Side-chain replacements in a minibinder against spermidine N(1)-acetyltransferase

The target was spermidine N(1)-acetyltransferase from Bacillota.

Target sequence: MISLREIKLEDAPFMFEWMHDPDIQKGFMKKMNETEMSDVIAFCRSAAIPKIINNGSSLHYAIADAVSDEYLGTISLKNINQQNKNAEYAISLRKKAHGKGIAFNATCLLLKLAFQELGLHKVYLNVLADNQTAIRLYERCGFVYEGEFREHVLKEQEYINWKWYGILETEFFRINRETNVTDTIV

Starting binder sequence: MSRREEIRELAVYLVMRLNYKGEDDPEVDEELEKAFRRYSKSELRDLLRRLRAHGINGRHARRVERRVAA

In silico complex, binder last:
């Protein structure tokens, strides 16, 4: 069982760990492995959840073991647009948290927050076309393919398409009603 | 920033340096020497506790242990 909680300073070593893991880095456009230790500490020190969410704000949550409070990853709503009621989704897990359904459960919790607490209309994401594991996860969560930018990213001497997915509020609630997952999602 | 918060941040920084750069990282040596001059034995015990909580039990943890025992 997992929870979404505020990021705390003690999460920084584990956040730095996944940012600098070459296997995890392959799934990101941004070179996370160039992030400095001091930047990660500063991020964690200032990652409090604001009471008032301004246009353009980002919300970052630690994905944690609900019993031990162990940090397992970060999940975020980025670039919240208050006028258009949308935001960008991002997730990263520690390698130890892979293959355990943690990403699926954390995503469901975040989408519930986005649609029920924040009143958003749409959550969207982008993903490298060769990241089939992530794409399968997003499709399981109900994200719908919206298009792609052809050969948009140069990665290891190969050009890769940049795919875009989104999920609407109405789609999320329809999927939850049909799958009856509310009993397992807090 | 309180002395408790300083120790908390220092512990996290040292853990990151030791995990990523290793035991021979000269910045760890520098930071510990500064800490020995600045903090009380009580505060250094807190630092040691935090380092051990992150699995740091090598020579630098033993340096702190010896400092607080003296």
């Amino acid at each position: 069982m997992i929870s979404l909680r505020e990021i705390k300073l003690e999460d920084a070593p584990f956040m730095f760990e996944w940012m600098h893991d070459p296997d995890i880095q392959k799934g990101f456009m941004k070179k996370m492995n160039e992030t400095e230790m001091s930047d990660v500490i500063a991020f964690c020190r200032s990652a409090a959840i604001p009471k008032i969410i301004n246009n353009g704000s980002s919300l970052h949550y630690a994905i944690a073991d609900a019993v031990s409070d162990e940090y397992l990853g970060t999940i975020s709503l980025k670039n919240i647009n208050q006028q258009n009621k949308n935001a960008e989704y991002a997730i990263s897990l520690r390698k130890k948290a892979h293959g355990k359904g943690i990403a699926f459960n954390a995503t469901c919790l975040l989408l519930k927050l986005a649609f029920q607490e924040l009143g958003l209309h749409k959550v969207y994401l982008n993903v490298l076309a060769d990241n089939q594991t992530a794409i399968r996860l997003y499709e399981r969560c109900g994200f719908v393919y919206e298009g792609e930018f052809r050969e948009h990213v140069l990665k290891e001497q190969e050009y890769i398409n940049w795919k875009w997915y989104g999920i609407l509020e109405t789609e999320f609630f329809r999927i939850n009603r049909e799958t009856n997952v509310t009993d397992t999602i807090v | 920033m309180s002395r408790r918060e300083e120790i908390r941040e220092l512990a996290v920084y040292l853990v990151m340096r030791l995990n990523y750069k290793g035991e021979d990282d000269p910045e760890v040596d520098e930071e510990l020497e500064k800490a020995f001059r600045r903090y009380s034995k009580s505060e250094l015990r807190d630092l040691l506790r935090r380092l051990r909580a992150h699995g740091i039990n090598g020579r630098h943890a033993r340096r702190v242990e010896r400092r607080v025992a003296a």

All structures and outcomes described here were computed, and none was tested by experiment.

1. V12I/Y20F on the target: a probable wash, according to the prediction. Both positions lay on the binder's first helix. V12 had rested against the target's L9, P13 and I41, and the slightly larger isoleucine kept these contacts while also reaching the target's E10. At binder position 20, phenylalanine met the target's F16, H20 and M37, just as tyrosine had. These conservative replacements preserved the nonpolar character of both sites, which may be why little changed. The starting design remained the baseline.

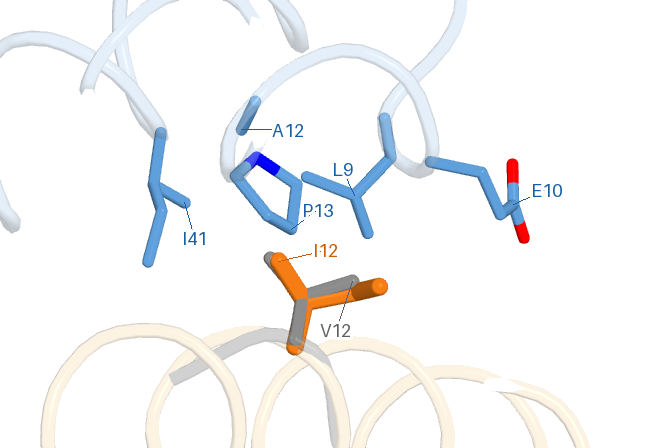
V12I is shown with target residues L9, E10, A12, P13 and I41, with the old side chain in gray, the new one in orange and the target's residues in blue. Each close-up shows one of several predicted models, with close polar atoms joined by dashes; the discussion ignores those that don't recur across predictions.

2. After E27K, the predicted affinity for the target was higher. Position 27, on the binder's second helix, made no lasting contact with the target as either glutamate or lysine. The visible change came on the third helix, where the binder's H54 gained a hydrogen bond to the backbone of the target's E10 and began to lean on the target's P13. Reversing a charge can alter how helices sit together, or the overall attraction between two proteins, but the contacts did not establish how this replacement acted. E27K was carried into the baseline.

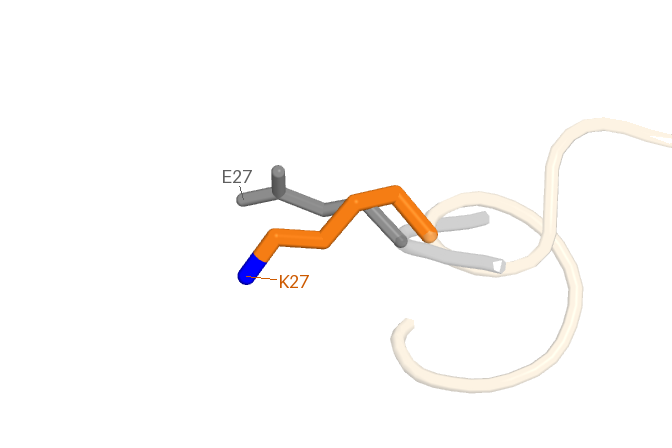
E27K is shown in close-up, with no target residue near enough to be drawn.

3. With D29E/H54F, the binder appeared in the prediction to bind the target much more tightly. Position 29, on the second helix, stayed out of steady contact before and after. At binder position 54, phenylalanine lay against the target's E10, P13 and F14, as histidine had, but could not form the backbone hydrogen bond. The binder's R8 also lost its close packing against the target's E10. A nonpolar ring plausibly suited the proline and phenylalanine surface better than polar histidine, which costs more to remove from water. Since neither replacement was tried alone, the gain belonged to the pair, and both entered the baseline.

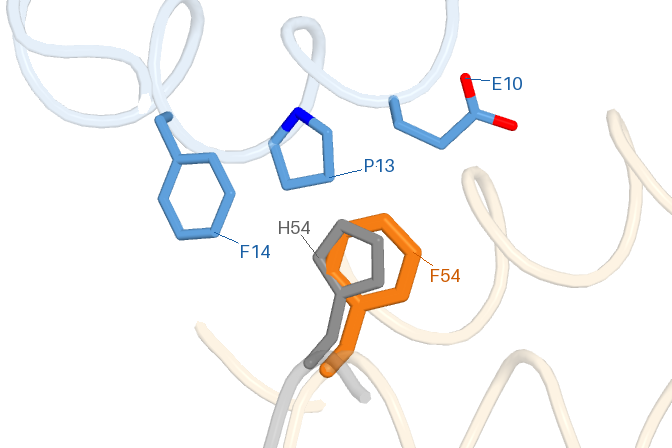
H54F is shown with target residues E10, P13 and F14.

4. Following Y13L/N19Y/A53G/H60N, the binder was expected to bind the target more tightly. On the first helix, Y13 had touched the target's M37 and I41, whereas the smaller leucine touched only I41. Nearby, N19 had made no steady contact, but tyrosine settled against the target's P13 and F14. Positions 53 and 60, on the third and fourth helices, had no persistent target contacts in either form.

   The rest of the interface adjusted too. The binder's V12 reached the target's E10, its Y20 formed a hydrogen bond to the backbone of the target's P13, and its K21 met the target's M37, while its F54 lost touch with that proline. Covering more nonpolar surface with the new tyrosine was a reasonable explanation for the gain, although no variant separated it from the other replacements. All four were kept in the new baseline.

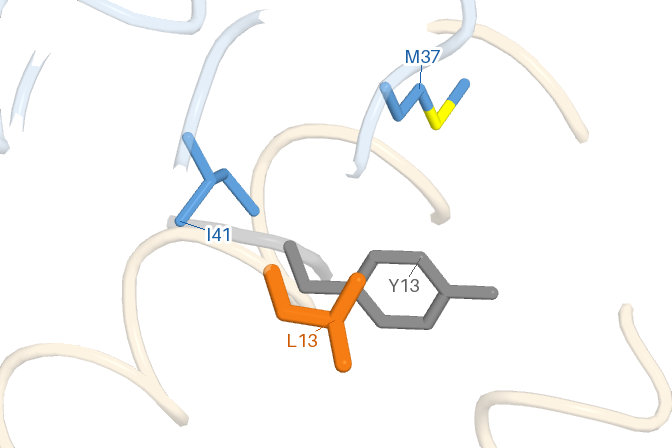
Y13L is shown with target residues M37 and I41.

5. Predicted binding to the target, given M16E, dropped sharply. In the baseline, M16 extended from the binder's first helix into a hydrophobic patch formed by the target's A12, P13, F16, M37 and I41. The glutamate variant had no reliable bound structure, so its contacts could not be read. Burying a carboxylate among nonpolar groups strips away its water without supplying a partner, which probably made it a poor match here. The baseline kept methionine.

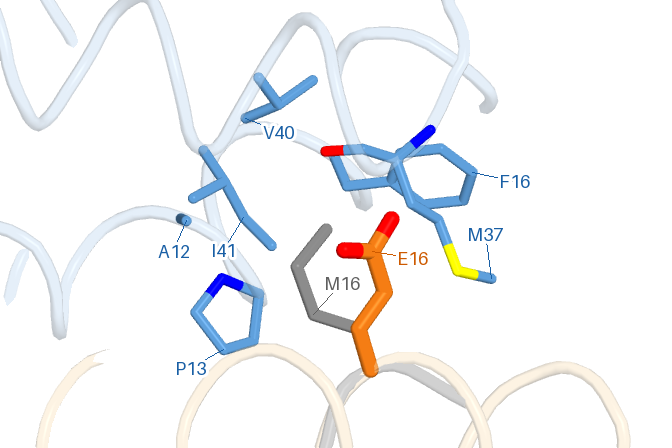
M16E is shown laid onto the earlier design's pose, with target residues A12, P13, F16, M37, V40 and I41.

6. M16Q on the target: a probable impairment, and a large one in the prediction. Glutamine is uncharged and close to methionine in length, yet the binder could no longer be placed on the target with confidence. This suggested that charge was not the whole problem at position 16. An amide also needs hydrogen-bonding partners, and the target side chains around the methionine offered little of that kind. The baseline was unchanged.

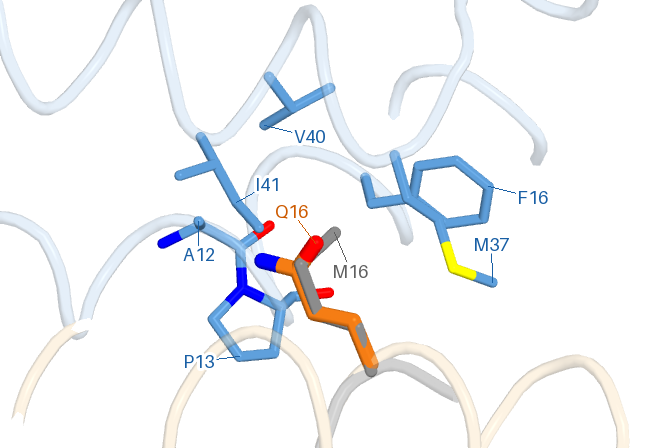
M16Q is shown laid onto the earlier design's pose, with target residues A12, P13, F16, M37, V40 and I41.

7. After M16F, the computed affinity for the target was far lower. Phenylalanine offered the nonpolar surface that glutamate and glutamine lacked, but it too left the binding arrangement uncertain. Methionine is slender and flexible, so it can bend into the space between the target's two contacting helices, where a broad, rigid ring may not fit. The site therefore seemed to select for shape as well as hydrophobicity, and methionine stayed.

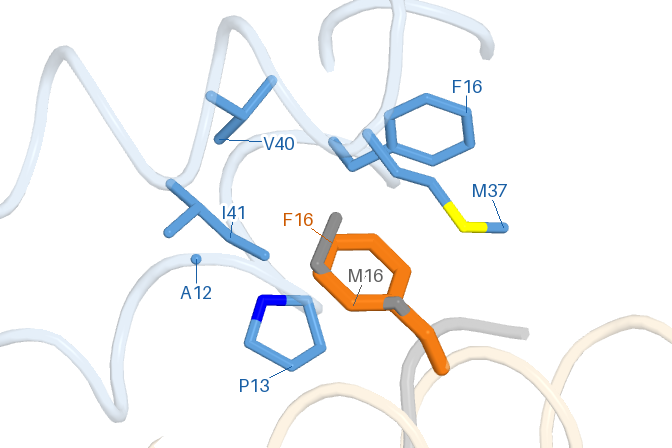
M16F is shown with target residues A12, P13, F16, M37, V40 and I41.

8. With Y20F, the modelled binder appeared to hold the target about as tightly as the baseline did. The binder's tyrosine had lain against the target's F16 and M37 and donated a hydrogen bond to the backbone of the target's P13. Phenylalanine gave up that bond, kept the packing and added contact with the target's E17. As in trial 1, the hydroxyl seemed dispensable so long as the ring remained. With no clear gain, the baseline retained tyrosine.

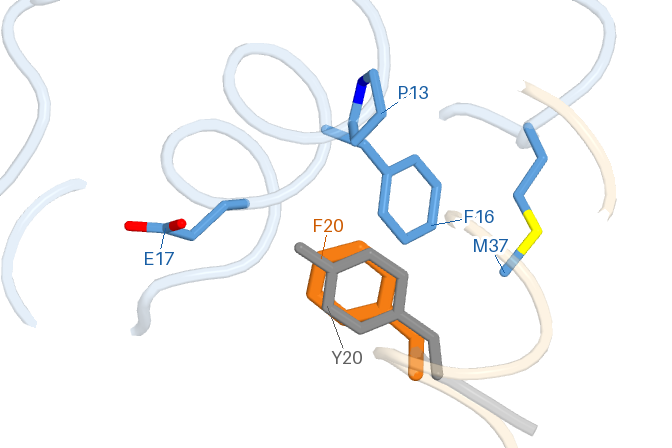
Y20F is shown with target residues P13, F16, E17 and M37.

9. Following R8H, the binder was predicted to bind the target less tightly. R8, early in the binder's first helix, had lain alongside the target's L9 and E10 and formed a salt bridge with the glutamate. Histidine still touched both, but made a hydrogen bond in place of the salt bridge, and the binder's V12 lost its contact with the target's E10. A shorter, mostly neutral side chain was probably a weaker partner for this acidic residue than the long, positive arginine. The replacement was not kept.

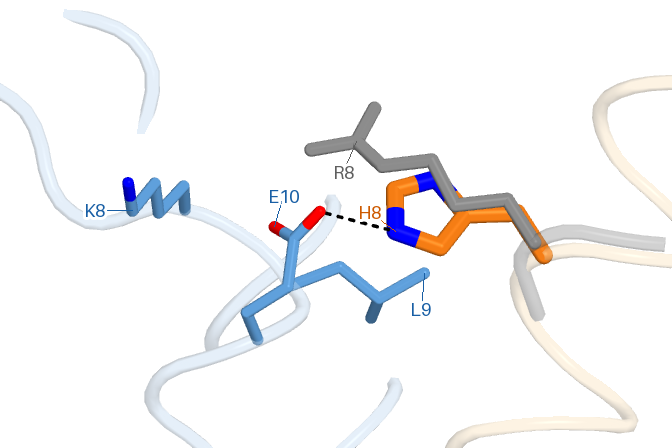
R8H is shown with target residues K8, L9 and E10.

10. Binding to the target, given M16Y, fell steeply in the prediction. No dependable complex emerged to show what took the place of methionine's contacts with the target's A12, P13, F16, M37 and I41. Tyrosine combined a bulky ring with a polar tip, so the result agreed with the inference that this site preferred a flexible, nonpolar chain. The baseline stood.

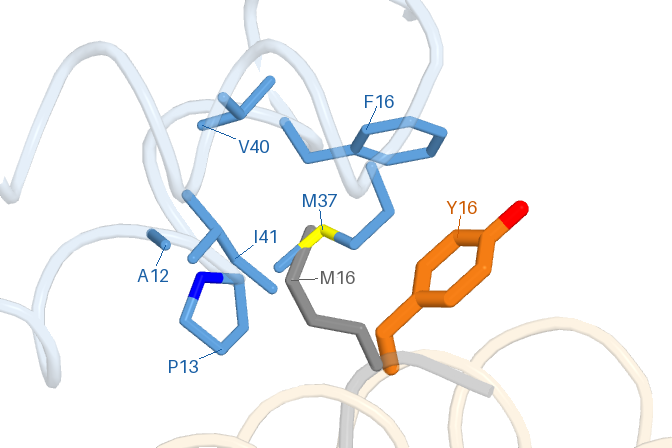
M16Y is shown with target residues A12, P13, F16, M37, V40 and I41.

11. Y20N on the target: a probable and severe impairment of predicted binding. Asparagine can donate a hydrogen bond, but it is too short to cover the target's F16 and M37 as the binder's tyrosine had, and the variant's position on the target was unresolved. Alongside the neutral result for phenylalanine, this suggested that the large ring was the valuable part of residue 20. Tyrosine remained in the baseline.

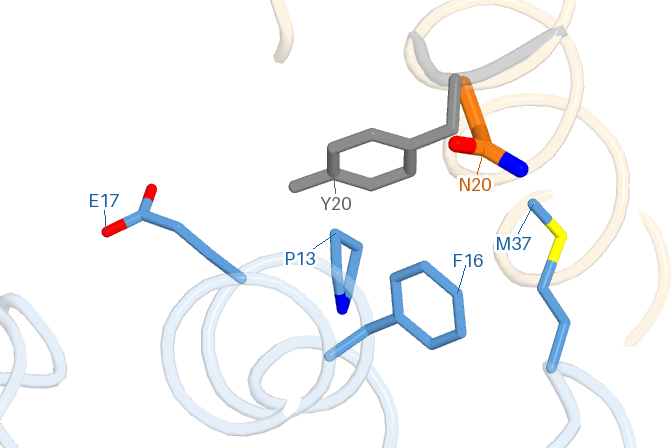
Y20N is shown laid onto the earlier design's pose, with target residues P13, F16, E17 and M37.

12. After I7V/R8F/E9A/V12A, the expected affinity for the target was much lower. All four positions lay on the binder's first helix, and only I7 had lacked steady target contact. The replacements removed the charges that had paired the binder's R8 with the target's E10 and the binder's E9 with the target's R45. They also shortened V12, which had nestled among the target's L9, E10, P13 and I41. No trustworthy bound structure was obtained, and the loss could not be assigned to any single change. None was carried forward.

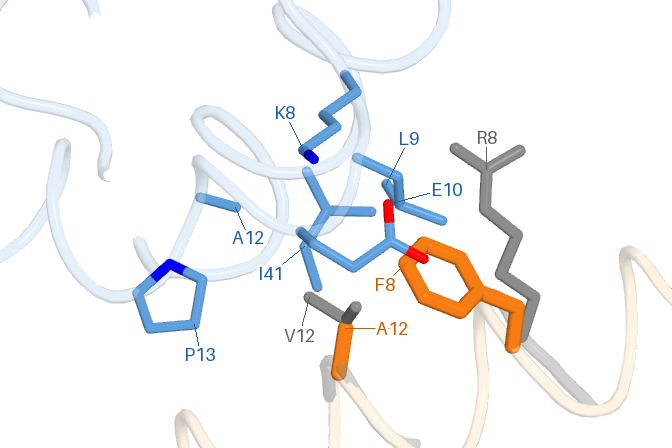
V12A and R8F are shown laid onto the earlier design's pose, with target residues K8, L9, E10, A12, P13 and I41.

13. With E9L, the binder appeared, by computation, to bind the target about as tightly as before. The binder's glutamate had touched the target's L9 and R45 and formed a salt bridge with the arginine. Leucine kept both packing contacts without the charge pair. Either the salt bridge contributed little, as is common on water-exposed surfaces, or better nonpolar contact made up for its loss. The baseline kept glutamate.

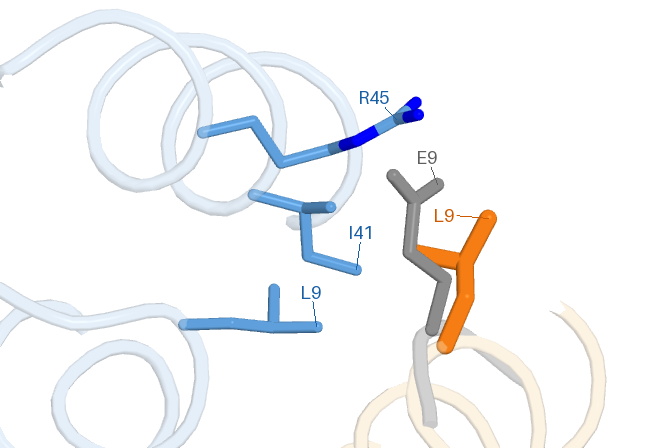
E9L is shown with target residues L9, I41 and R45.

14. Following E9R, the binder was expected to bind the target far less tightly. Where glutamate had paired with the target's R45, the replacement introduced another positive charge, and no convincing binding mode was found. Because neutral leucine had been tolerated, repulsion or the greater length of arginine was a likelier cause than loss of the salt bridge alone. The baseline did not change.

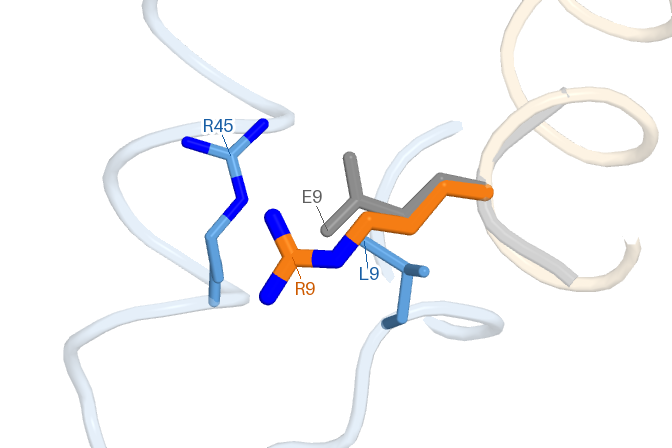
E9R is shown laid onto the earlier design's pose, with target residues L9 and R45.

15. Modelled binding to the target, given E9K/V12R, dropped greatly, and the placement of the binder became uncertain. Lysine again put a positive charge at the position that had faced the target's R45. Arginine brought a long, charged chain to the site where the binder's valine had fitted against the target's L9, P13 and I41. Either could have been disruptive, and this trial did not distinguish them. Neither was adopted.

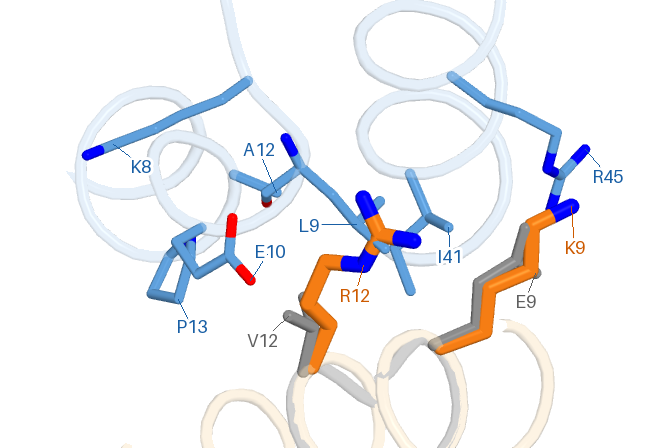
V12R and E9K are shown laid onto the earlier design's pose, with target residues K8, L9, E10, A12, P13, I41 and R45.

The best design overall was the one from trial 4, carrying Y13L/N19Y/E27K/D29E/A53G/H54F/H60N. It was predicted to bind far better than the starting design, and its interface was modelled with confidence.

Final binder sequence: MSRREEIRELAVLLVMRLYYKGEDDPKVEEELEKAFRRYSKSELRDLLRRLRGFGINGRNARRVERRVAA

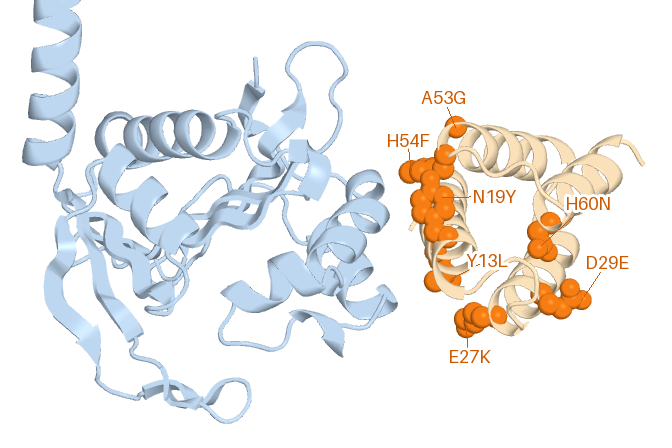
The whole final complex is shown with the target in pale blue, the binder in pale orange and the side chains that differ from the start as orange spheres.

For this target, the predictions favored a binder whose first helix laid nonpolar side chains across the target's L9, A12, P13, F16, M37 and I41. Binder position 16 was especially demanding: flexible methionine was preferred to every charged, polar or aromatic alternative tried. Position 20 favored an aromatic ring, with or without a hydroxyl. Position 12 accommodated valine or isoleucine, whereas alanine and arginine appeared only in combinations that fared badly. Aromatic residues at binder positions 19 and 54, against the target's F14, belonged to improved designs, though their individual contributions were not isolated.

Around this core, the predictions favored arginine at binder position 8, which joined the binder's R50 in pairing with the target's E10. Position 9, facing the target's R45, accepted glutamate or leucine. The changes most clearly disfavored were replacing the methionine at 16 with a polar group or a ring, exchanging the ring at 20 for a small polar side chain, and placing a positive charge at 9.